Interviewer: The target is a carboxypeptidase regulatory-like domain-containing protein from an unclassified Flavobacterium, possibly just one domain of it, and the design is an 82-residue minibinder.

The target reads: MFRILLFFLISALSFSQTHTITGVISDAINKPLESANIIAKPLQEKANLKFAIEDNKGRYRLELDKGVKYEITVSYIRFVEEILFLEPNSTFATYDFKLKPTG

The starting binder reads: MEMVLKLLKIVAEYEKLDEKEIERIVKLIEKLAKKLADDEIDEREARKVLKEAGLDPQLQEAVMFLIKAYKQEIKEAKKENQ

In silico complex, binder last:
């Protein structure tokens, strides 16, 4: 038990060097939009696109490269896209999205 | 497939894909997403097809993302018809 806890602490320190965003994607009445799509496009040519698909609870996790600015697009069928411009400045951050139906 | 085509445009512009590559990728997305939605294959099998098609690793991740997005679109369409 004690050794397992110490191991998790060391692993958490390793993860602290990545920029992770998490959050919930829902509609206007807070209904989770299961399997919403997230694409993070770097605003520079030398970085890679990042992708996430939210789980069945409406939660997503997206790991971003340190020092890279992104245009993040959240998409779901029959809903208006949401766009977030993000320069990650902390190891963990939460961004929730509420999407509106297209009509 | 309208939403997935918009996402593919983002990928194609960033990866600088030509028209022939885009057309080939659309066909892969259509085929593999339908098979995934019908449980004929799983994600591991779909990824193997993409590797065997000669896509580089970054493009494989992008196309797998698009396949899963289209799979969801197919599933939503089935719910509306039932």
């Amino acid at each position: 038990m004690f050794r397992i806890l110490l191991f998790f602490l060391i692993s958490a320190l390793s993860f602290s060097q990545t920029h992770t965003i998490t959050g919930v994607i829902s509609d206007a009445i807070n209904k989770p939009l299961e399997s919403a799509n997230i694409i993070a496009k770097p605003l520079q040519e030398k970085a890679n696109l990042k992708f996430a698909i939210e789980d069945n609870k409406g939660r997503y996790r997206l790991e971003l490269d340190k020092g890279v600015k992104y245009e993040i697009t959240v998409s779901y069928i029959r809903f208006v896209e949401e766009i977030l411009f993000l320069e990650p400045n902390s190891t963990f951050a939460t961004y929730d999205f509420k999407l509106k139906p297209t009509g | 497939m309208e939403m997935v085509l918009k996402l593919l445009k983002i990928v194609a512009e960033y990866e600088k894909l030509d028209e022939k590559e885009i057309e080939r990728i659309v066909k892969l997305i259509e085929k593999l997403a339908k098979k995934l939605a019908d449980d004929e294959i799983d994600e591991r099998e779909a990824r193997k097809v993409l590797k065997e098609a000669g896509l580089d690793p970054q493009l494989q991740e992008a196309v797998m993302f698009l396949i899963k997005a289209y799979k969801q679109e197919i599933k939503e369409a089935k719910k509306e018809n039932q």

What is the site like?

Designer: It combines strands and loops. The binder's first helix lies against target N37, I39, K41 and L49, and its fourth runs from target N48 and F51 to I77 and R78. Every structure and outcome here is a computed prediction, with no laboratory measurement behind it.

Interviewer: Each mutant alters the binder and is compared with the incumbent, the best design so far. True or false: Q to L at position 58 would favor binding.

Designer: False; it is predicted to disfavor binding. Both side chains rest against target N48, but leucine cannot hydrogen bond, so it probably suits that polar neighbor less well. Q58 stays.

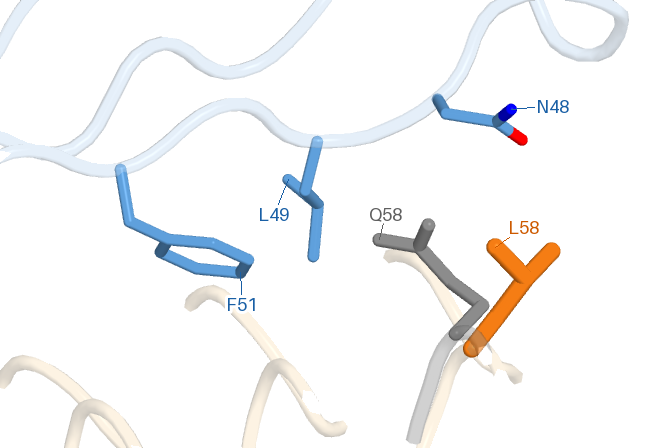
Q to L at position 58 near target N48, L49 and F51, with the old side chain gray, the new one orange and target residues blue. Each close-up shows one of several predicted models, with close polar atoms joined by dashes; only those that persist from model to model count as bonds in the text.

Interviewer: Could I to T at position 10, with Q to E at 58, cost the binder some grip?

Designer: Yes, the predicted grip loosens, so neither is kept. Binder I10 lies on target I39 and K41, whereas the smaller threonine meets L49 instead. E58 only grazes target N48, and binder Y14 trades its hydrogen bonds to the Q44 and A47 backbone for one to P42. Either change could be responsible.

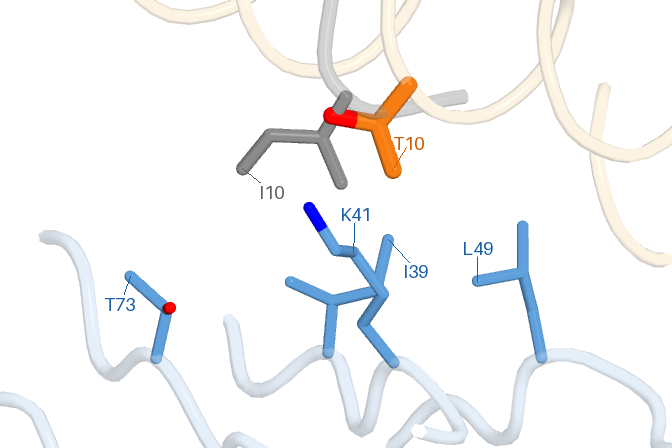
I to T at position 10, with target I39, K41, L49 and T73.

Interviewer: Would V to I at position 11 hurt how the binder sticks?

Designer: Yes, it's predicted to hurt. Valine touches target L49, and isoleucine reaches I39 and F51 as well, but binder F65 loses target I38. The extra bulk may disturb the neighboring helix's fit. V11 stays.

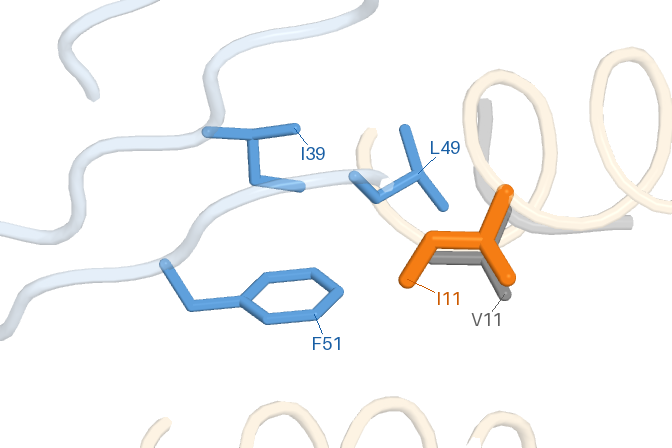
V to I at position 11, with target I39, L49 and F51.

Interviewer: True or false: E to D at position 61, E to H at 73 and E to A at 76 would favor binding.

Designer: False; the prediction worsens, and they are dropped. Both old glutamates at 73 and 76 lean on target I77, while histidine scarcely reaches it and alanine has no lasting contact. Position 61 skims target F51 either way. Uncovering I77 may outweigh a new hydrogen bond from binder Q58 to target N48.

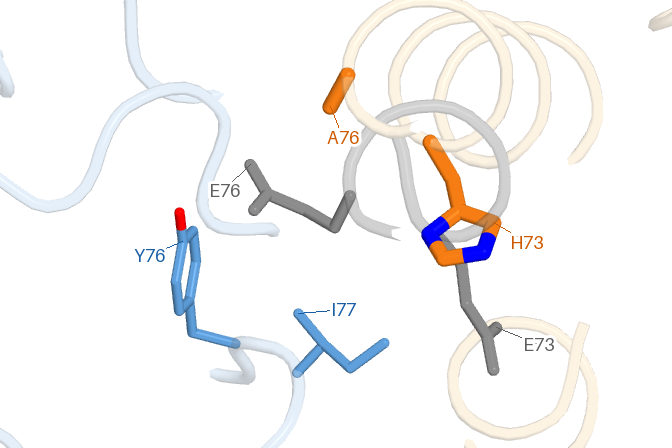
E to H at position 73 and E to A at 76, by target Y76 and I77.

Interviewer: Could K to R at position 68, E to Q at 76 and E to F at 80 weaken the hold?

Designer: No, the modelled hold stays about as before, and so does the incumbent. R68 meets target I53 as lysine does. Binder Q76 swaps contact with target I77 for a hydrogen bond to Y76, while uncharged F80 forfeits the salt bridge to target R78. Gain and loss may cancel.

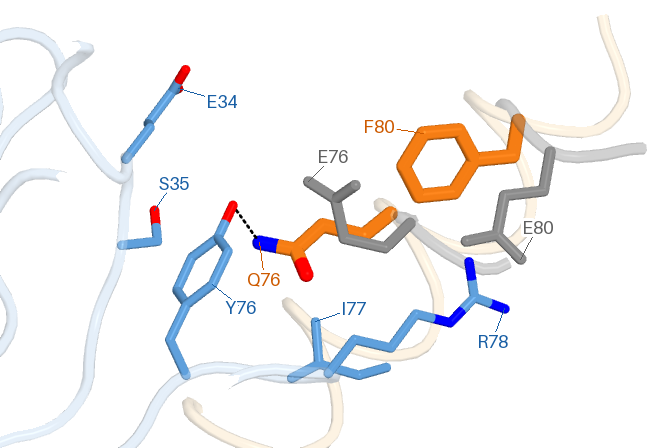
E to Q at position 76 and E to F at 80, near target Y76, I77 and R78.

Interviewer: Would F to W at position 65, with E to N at 73, hurt binding?

Designer: Yes, it's predicted to hurt badly, and both are discarded. The mutant has no reliable placement on the target. In the incumbent, F65 nestles among target N37, I38, I39, F51 and I53, and E73 touches I77. Tryptophan may be too large for that spot, though the changes aren't separated.

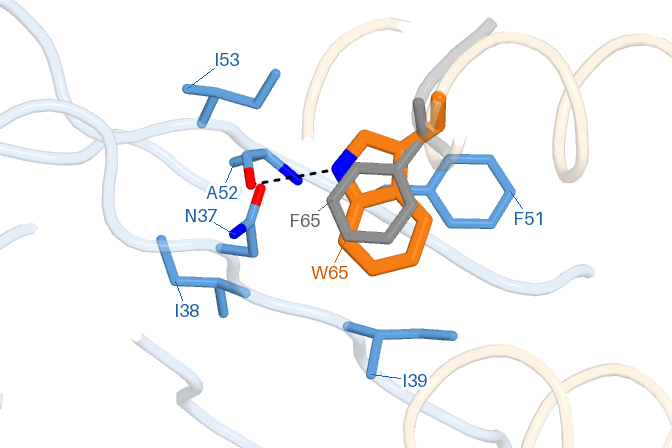
F to W at position 65, with target N37, I38, I39, F51 and I53.

Interviewer: True or false: E to D at position 13, Y to H at 14 and E to A at 76 would favor binding.

Designer: True, by prediction, and this becomes the incumbent. Histidine keeps tyrosine's contacts with target P42 and L49 and its hydrogen bond to the A47 backbone, but gives up K41 and Q44. Binder A76 leaves target I77, and position 13 has no lasting contact either way. These contacts don't explain the gain.

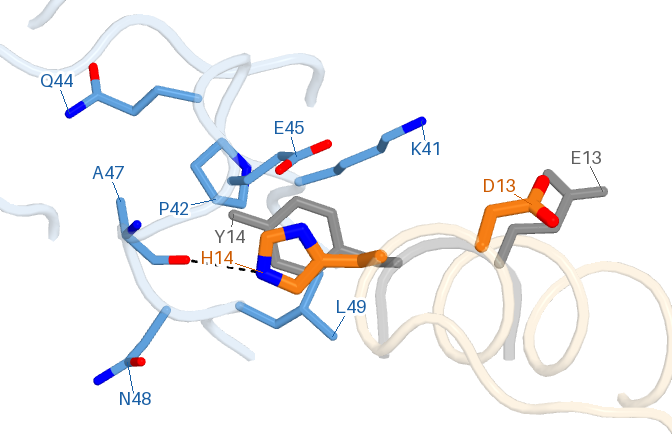
Y to H at position 14 and E to D at 13, near target K41, P42, A47 and L49.

Interviewer: Could E to Y at position 73 cost some grip?

Designer: No, the predicted grip tightens, and Y73 is carried forward. Both residues lie on target I77, but a ring plausibly covers that hydrophobic side chain better. Binder Q72 also settles against I77 and hydrogen bonds to its backbone, and binder E61 meets target F51, although contact with I53 is lost.

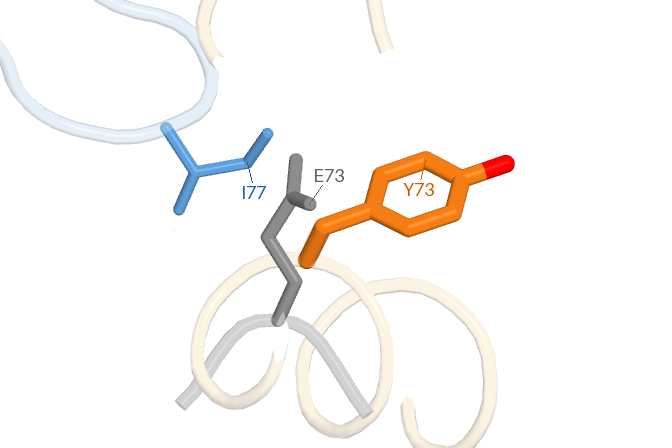
E to Y at position 73, beside target I77.

Interviewer: Would K to S at position 6, A to S at 62 and A to G at 69 hurt?

Designer: Yes, the predicted harm is large, with no trustworthy bound arrangement, so none is kept. In the incumbent, A62 sits on target F51, while K6 and A69 brush target E81 and N37. Glycine can destabilize a helix, but I can't single it out.

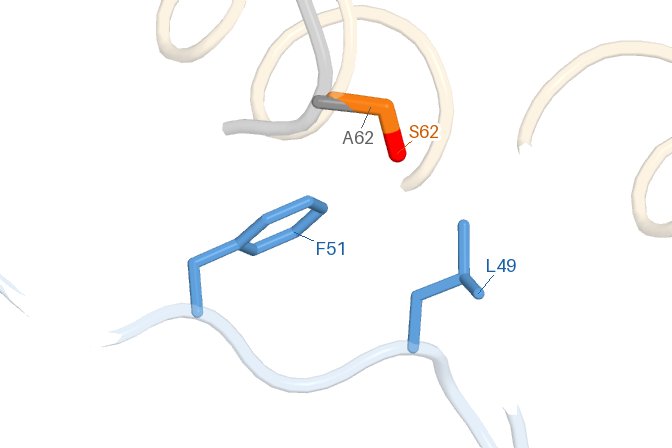
A to S at position 62, near target L49 and F51.

Interviewer: True or false: K to N at position 6, Q to E at 58 and A to I at 69 would favor binding.

Designer: False; predicted binding is far worse, and the incumbent stands. Binder N6 loses touch with target E81, while E58 still meets N48. I69 presses on target N37, which alanine only brushes. Binder L7 loses N37 and Q72 loses I77, suggesting crowding that a new salt bridge from binder D13 to target K41 cannot offset.

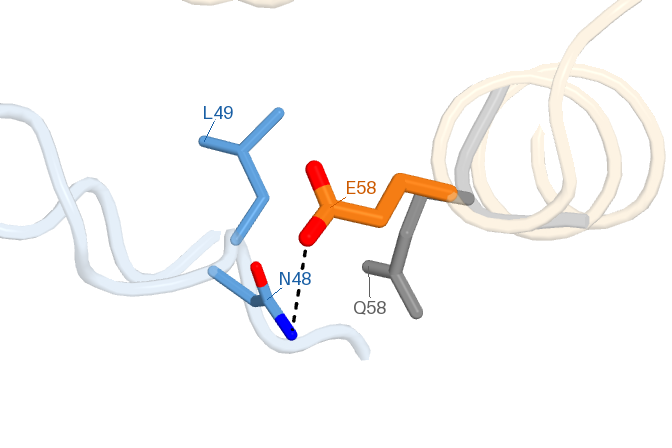
Q to E at position 58, beside target N48 and L49.

Interviewer: Could A to N at position 69, with Q to L at 72, loosen the hold?

Designer: Yes, the modelled hold loosens greatly, so both go. N69 gains a hydrogen bond to target N37. But Q72 bonds to the backbone of target S35 and I77 and lies against Y76 and I77, whereas leucine merely grazes S35. Losing that polar anchor is a plausible cause, though position 69 may contribute.

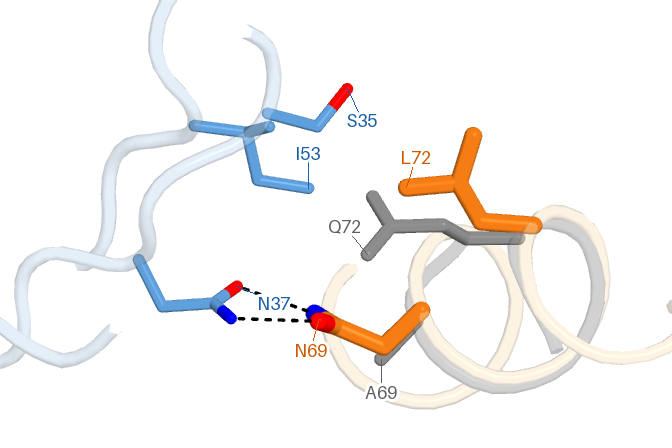
Q to L at position 72 and A to N at 69, near target S35, N37 and I53, with the old binder laid onto the new pose.

Interviewer: Would Q to L at position 58, Q to S at 72 and Y to S at 73 hurt?

Designer: Yes, severely in the prediction, and they are rejected. L58, already unfavorable alone, still meets target N48. The serines seem too short: S72 loses glutamine's backbone hydrogen bonds, and S73 hardly reaches target I77, which binder A76 also stops touching.

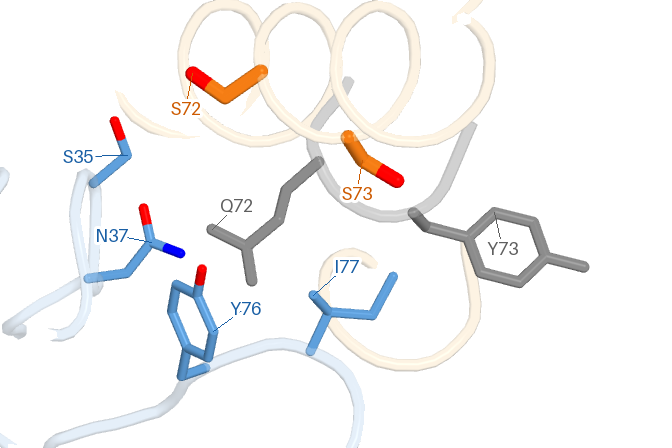
Q to S at position 72 and Y to S at 73, near target S35, N37, Y76 and I77.

Interviewer: True or false: K to R at position 6, with E to M at 61, would favor binding.

Designer: True, the prediction improves, making this the incumbent. Arginine forms a salt bridge with target E81, which lysine only approaches. Methionine lies on target F51 as glutamate does, but offers the ring a nonpolar partner. Binder Q72 adds a hydrogen bond to target N37. Either change, or both, could be helping.

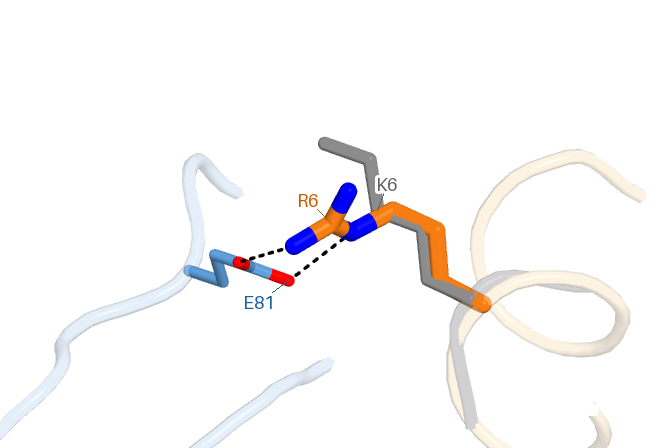
K to R at position 6, beside target E81.

Interviewer: Could A to S at position 62, alone, cost some grip?

Designer: No, the predicted grip is about unchanged, so the incumbent remains. Alanine rests on target F51, while serine lightly touches L49 and F51. Another small residue seems tolerable, which suggests it wasn't the sole cause of the earlier lost placement.

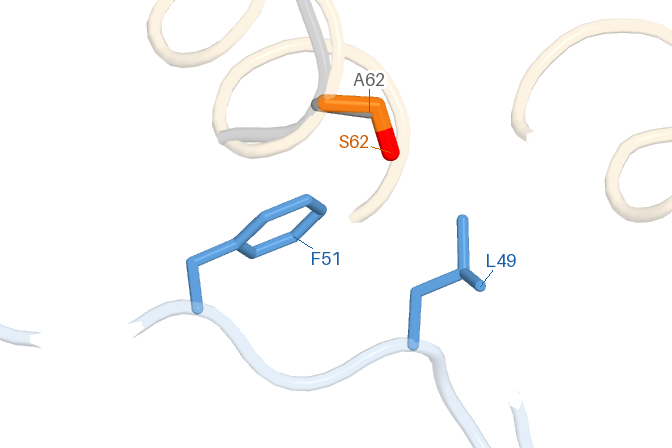
A to S at position 62, with target L49 and F51.

Interviewer: Would L to Y at position 55, L to M at 59 and A to S at 62 hurt?

Designer: No, they should help, actually, and all are carried forward. S62 rests on target F51 as alanine does. Positions 55 and 59 have no lasting target contact before or after, yet binder V11 gains target L49 and binder K16 forms a salt bridge with E45. Since serine alone is neutral, the other changes may adjust how the helices sit.

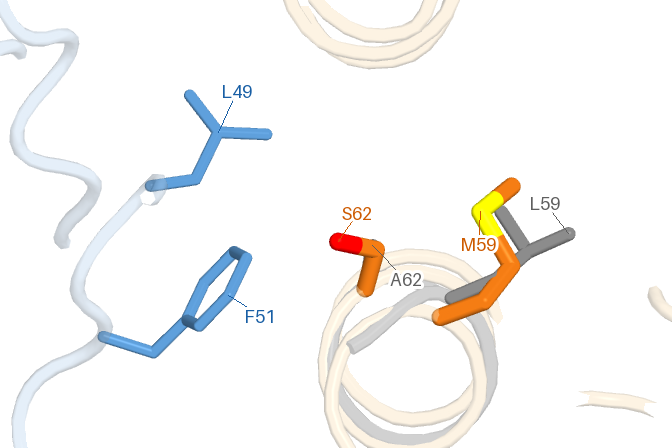
A to S at position 62 and L to M at 59, with target L49 and F51.

Interviewer: True or false: D to T at position 42 would favor binding.

Designer: False; predicted binding is essentially unaffected. Neither side chain in this binder loop engages the target, and D42 stays.

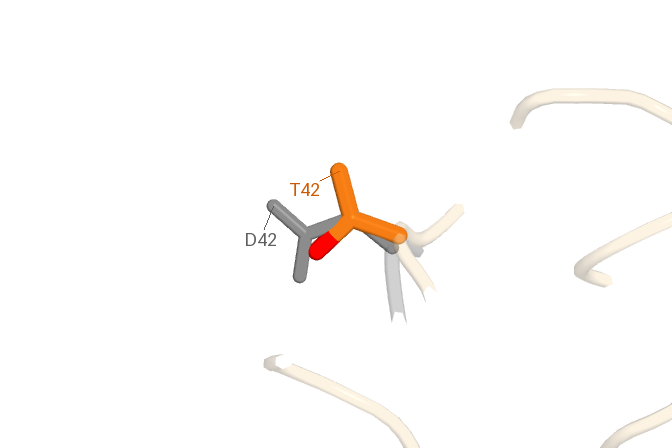
D to T at position 42, with no target residue close enough to draw.

Interviewer: Could K to G at position 27, D to T at 42 and Y to E at 73 weaken the hold?

Designer: No, the computed hold stays much the same, and the incumbent is kept. Positions 27 and 42 remain off the interface. E73 lies on target I77 as tyrosine does, although binder Q72 loses its hydrogen bond to N37. Tyrosine's earlier advantage may depend on the surrounding sequence.

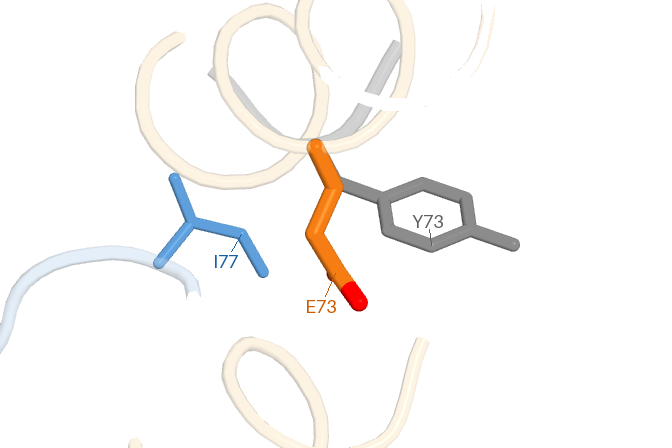
Y to E at position 73, beside target I77.

Interviewer: Would E to P at position 43 hurt?

Designer: No, the prediction shows no real effect, and E43 stays. Neither residue engages the target, and proline is often tolerated near the start of a helix, as here in the binder's third.

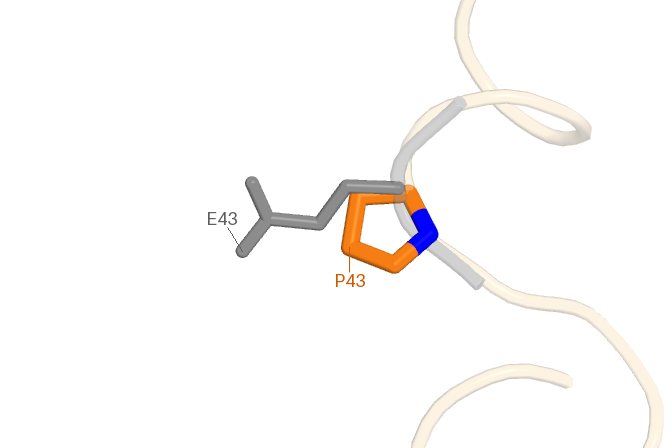
E to P at position 43, with no target residue close enough to draw.

Interviewer: Which design comes out best overall?

Designer: The one carrying R6, D13, H14, Y55, M59, M61, S62, Y73 and A76. Its interface is confidently modelled, and it is predicted to bind far better than the start.

Its sequence is: MEMVLRLLKIVADHEKLDEKEIERIVKLIEKLAKKLADDEIDEREARKVLKEAGYDPQMQMSVMFLIKAYKQYIKAAKKENQ

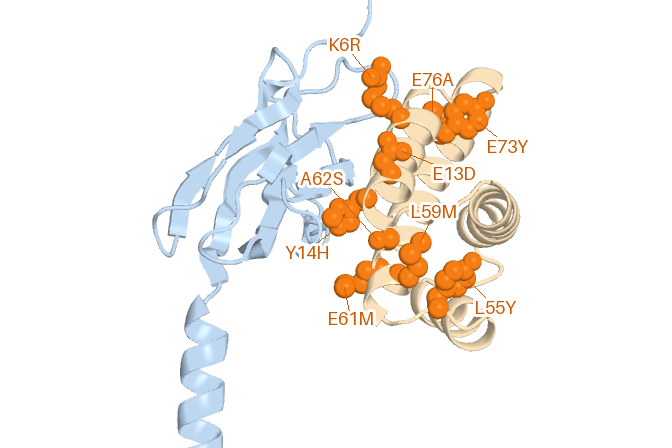
The whole final complex, with the target pale blue, the binder pale orange and side chains that differ from the start as orange spheres.

Interviewer: So what does this target want from a binder?

Designer: The predictions favor a fitted hydrophobic center: binder F65 against target N37, I38, I39 and F51, I10 on I39, V11 on L49, and M61 and a small residue at 62 on F51. Around it they favor polar partners: binder Q72 bonding to target N37 and the S35 and I77 backbone, H14 to the A47 backbone, and Q58 beside N48. Position 73 does best with enough length to cover target I77. At the edges, binder R6, K16 and E80 pair with oppositely charged target E81, E45 and R78, though none is tested alone.

The predictions disfavor leucine at 58 and isoleucine at 11. Mutants replacing F65, A69 or Q72 all fare far worse, always alongside other changes, so those replacements are best avoided, even when they add a contact.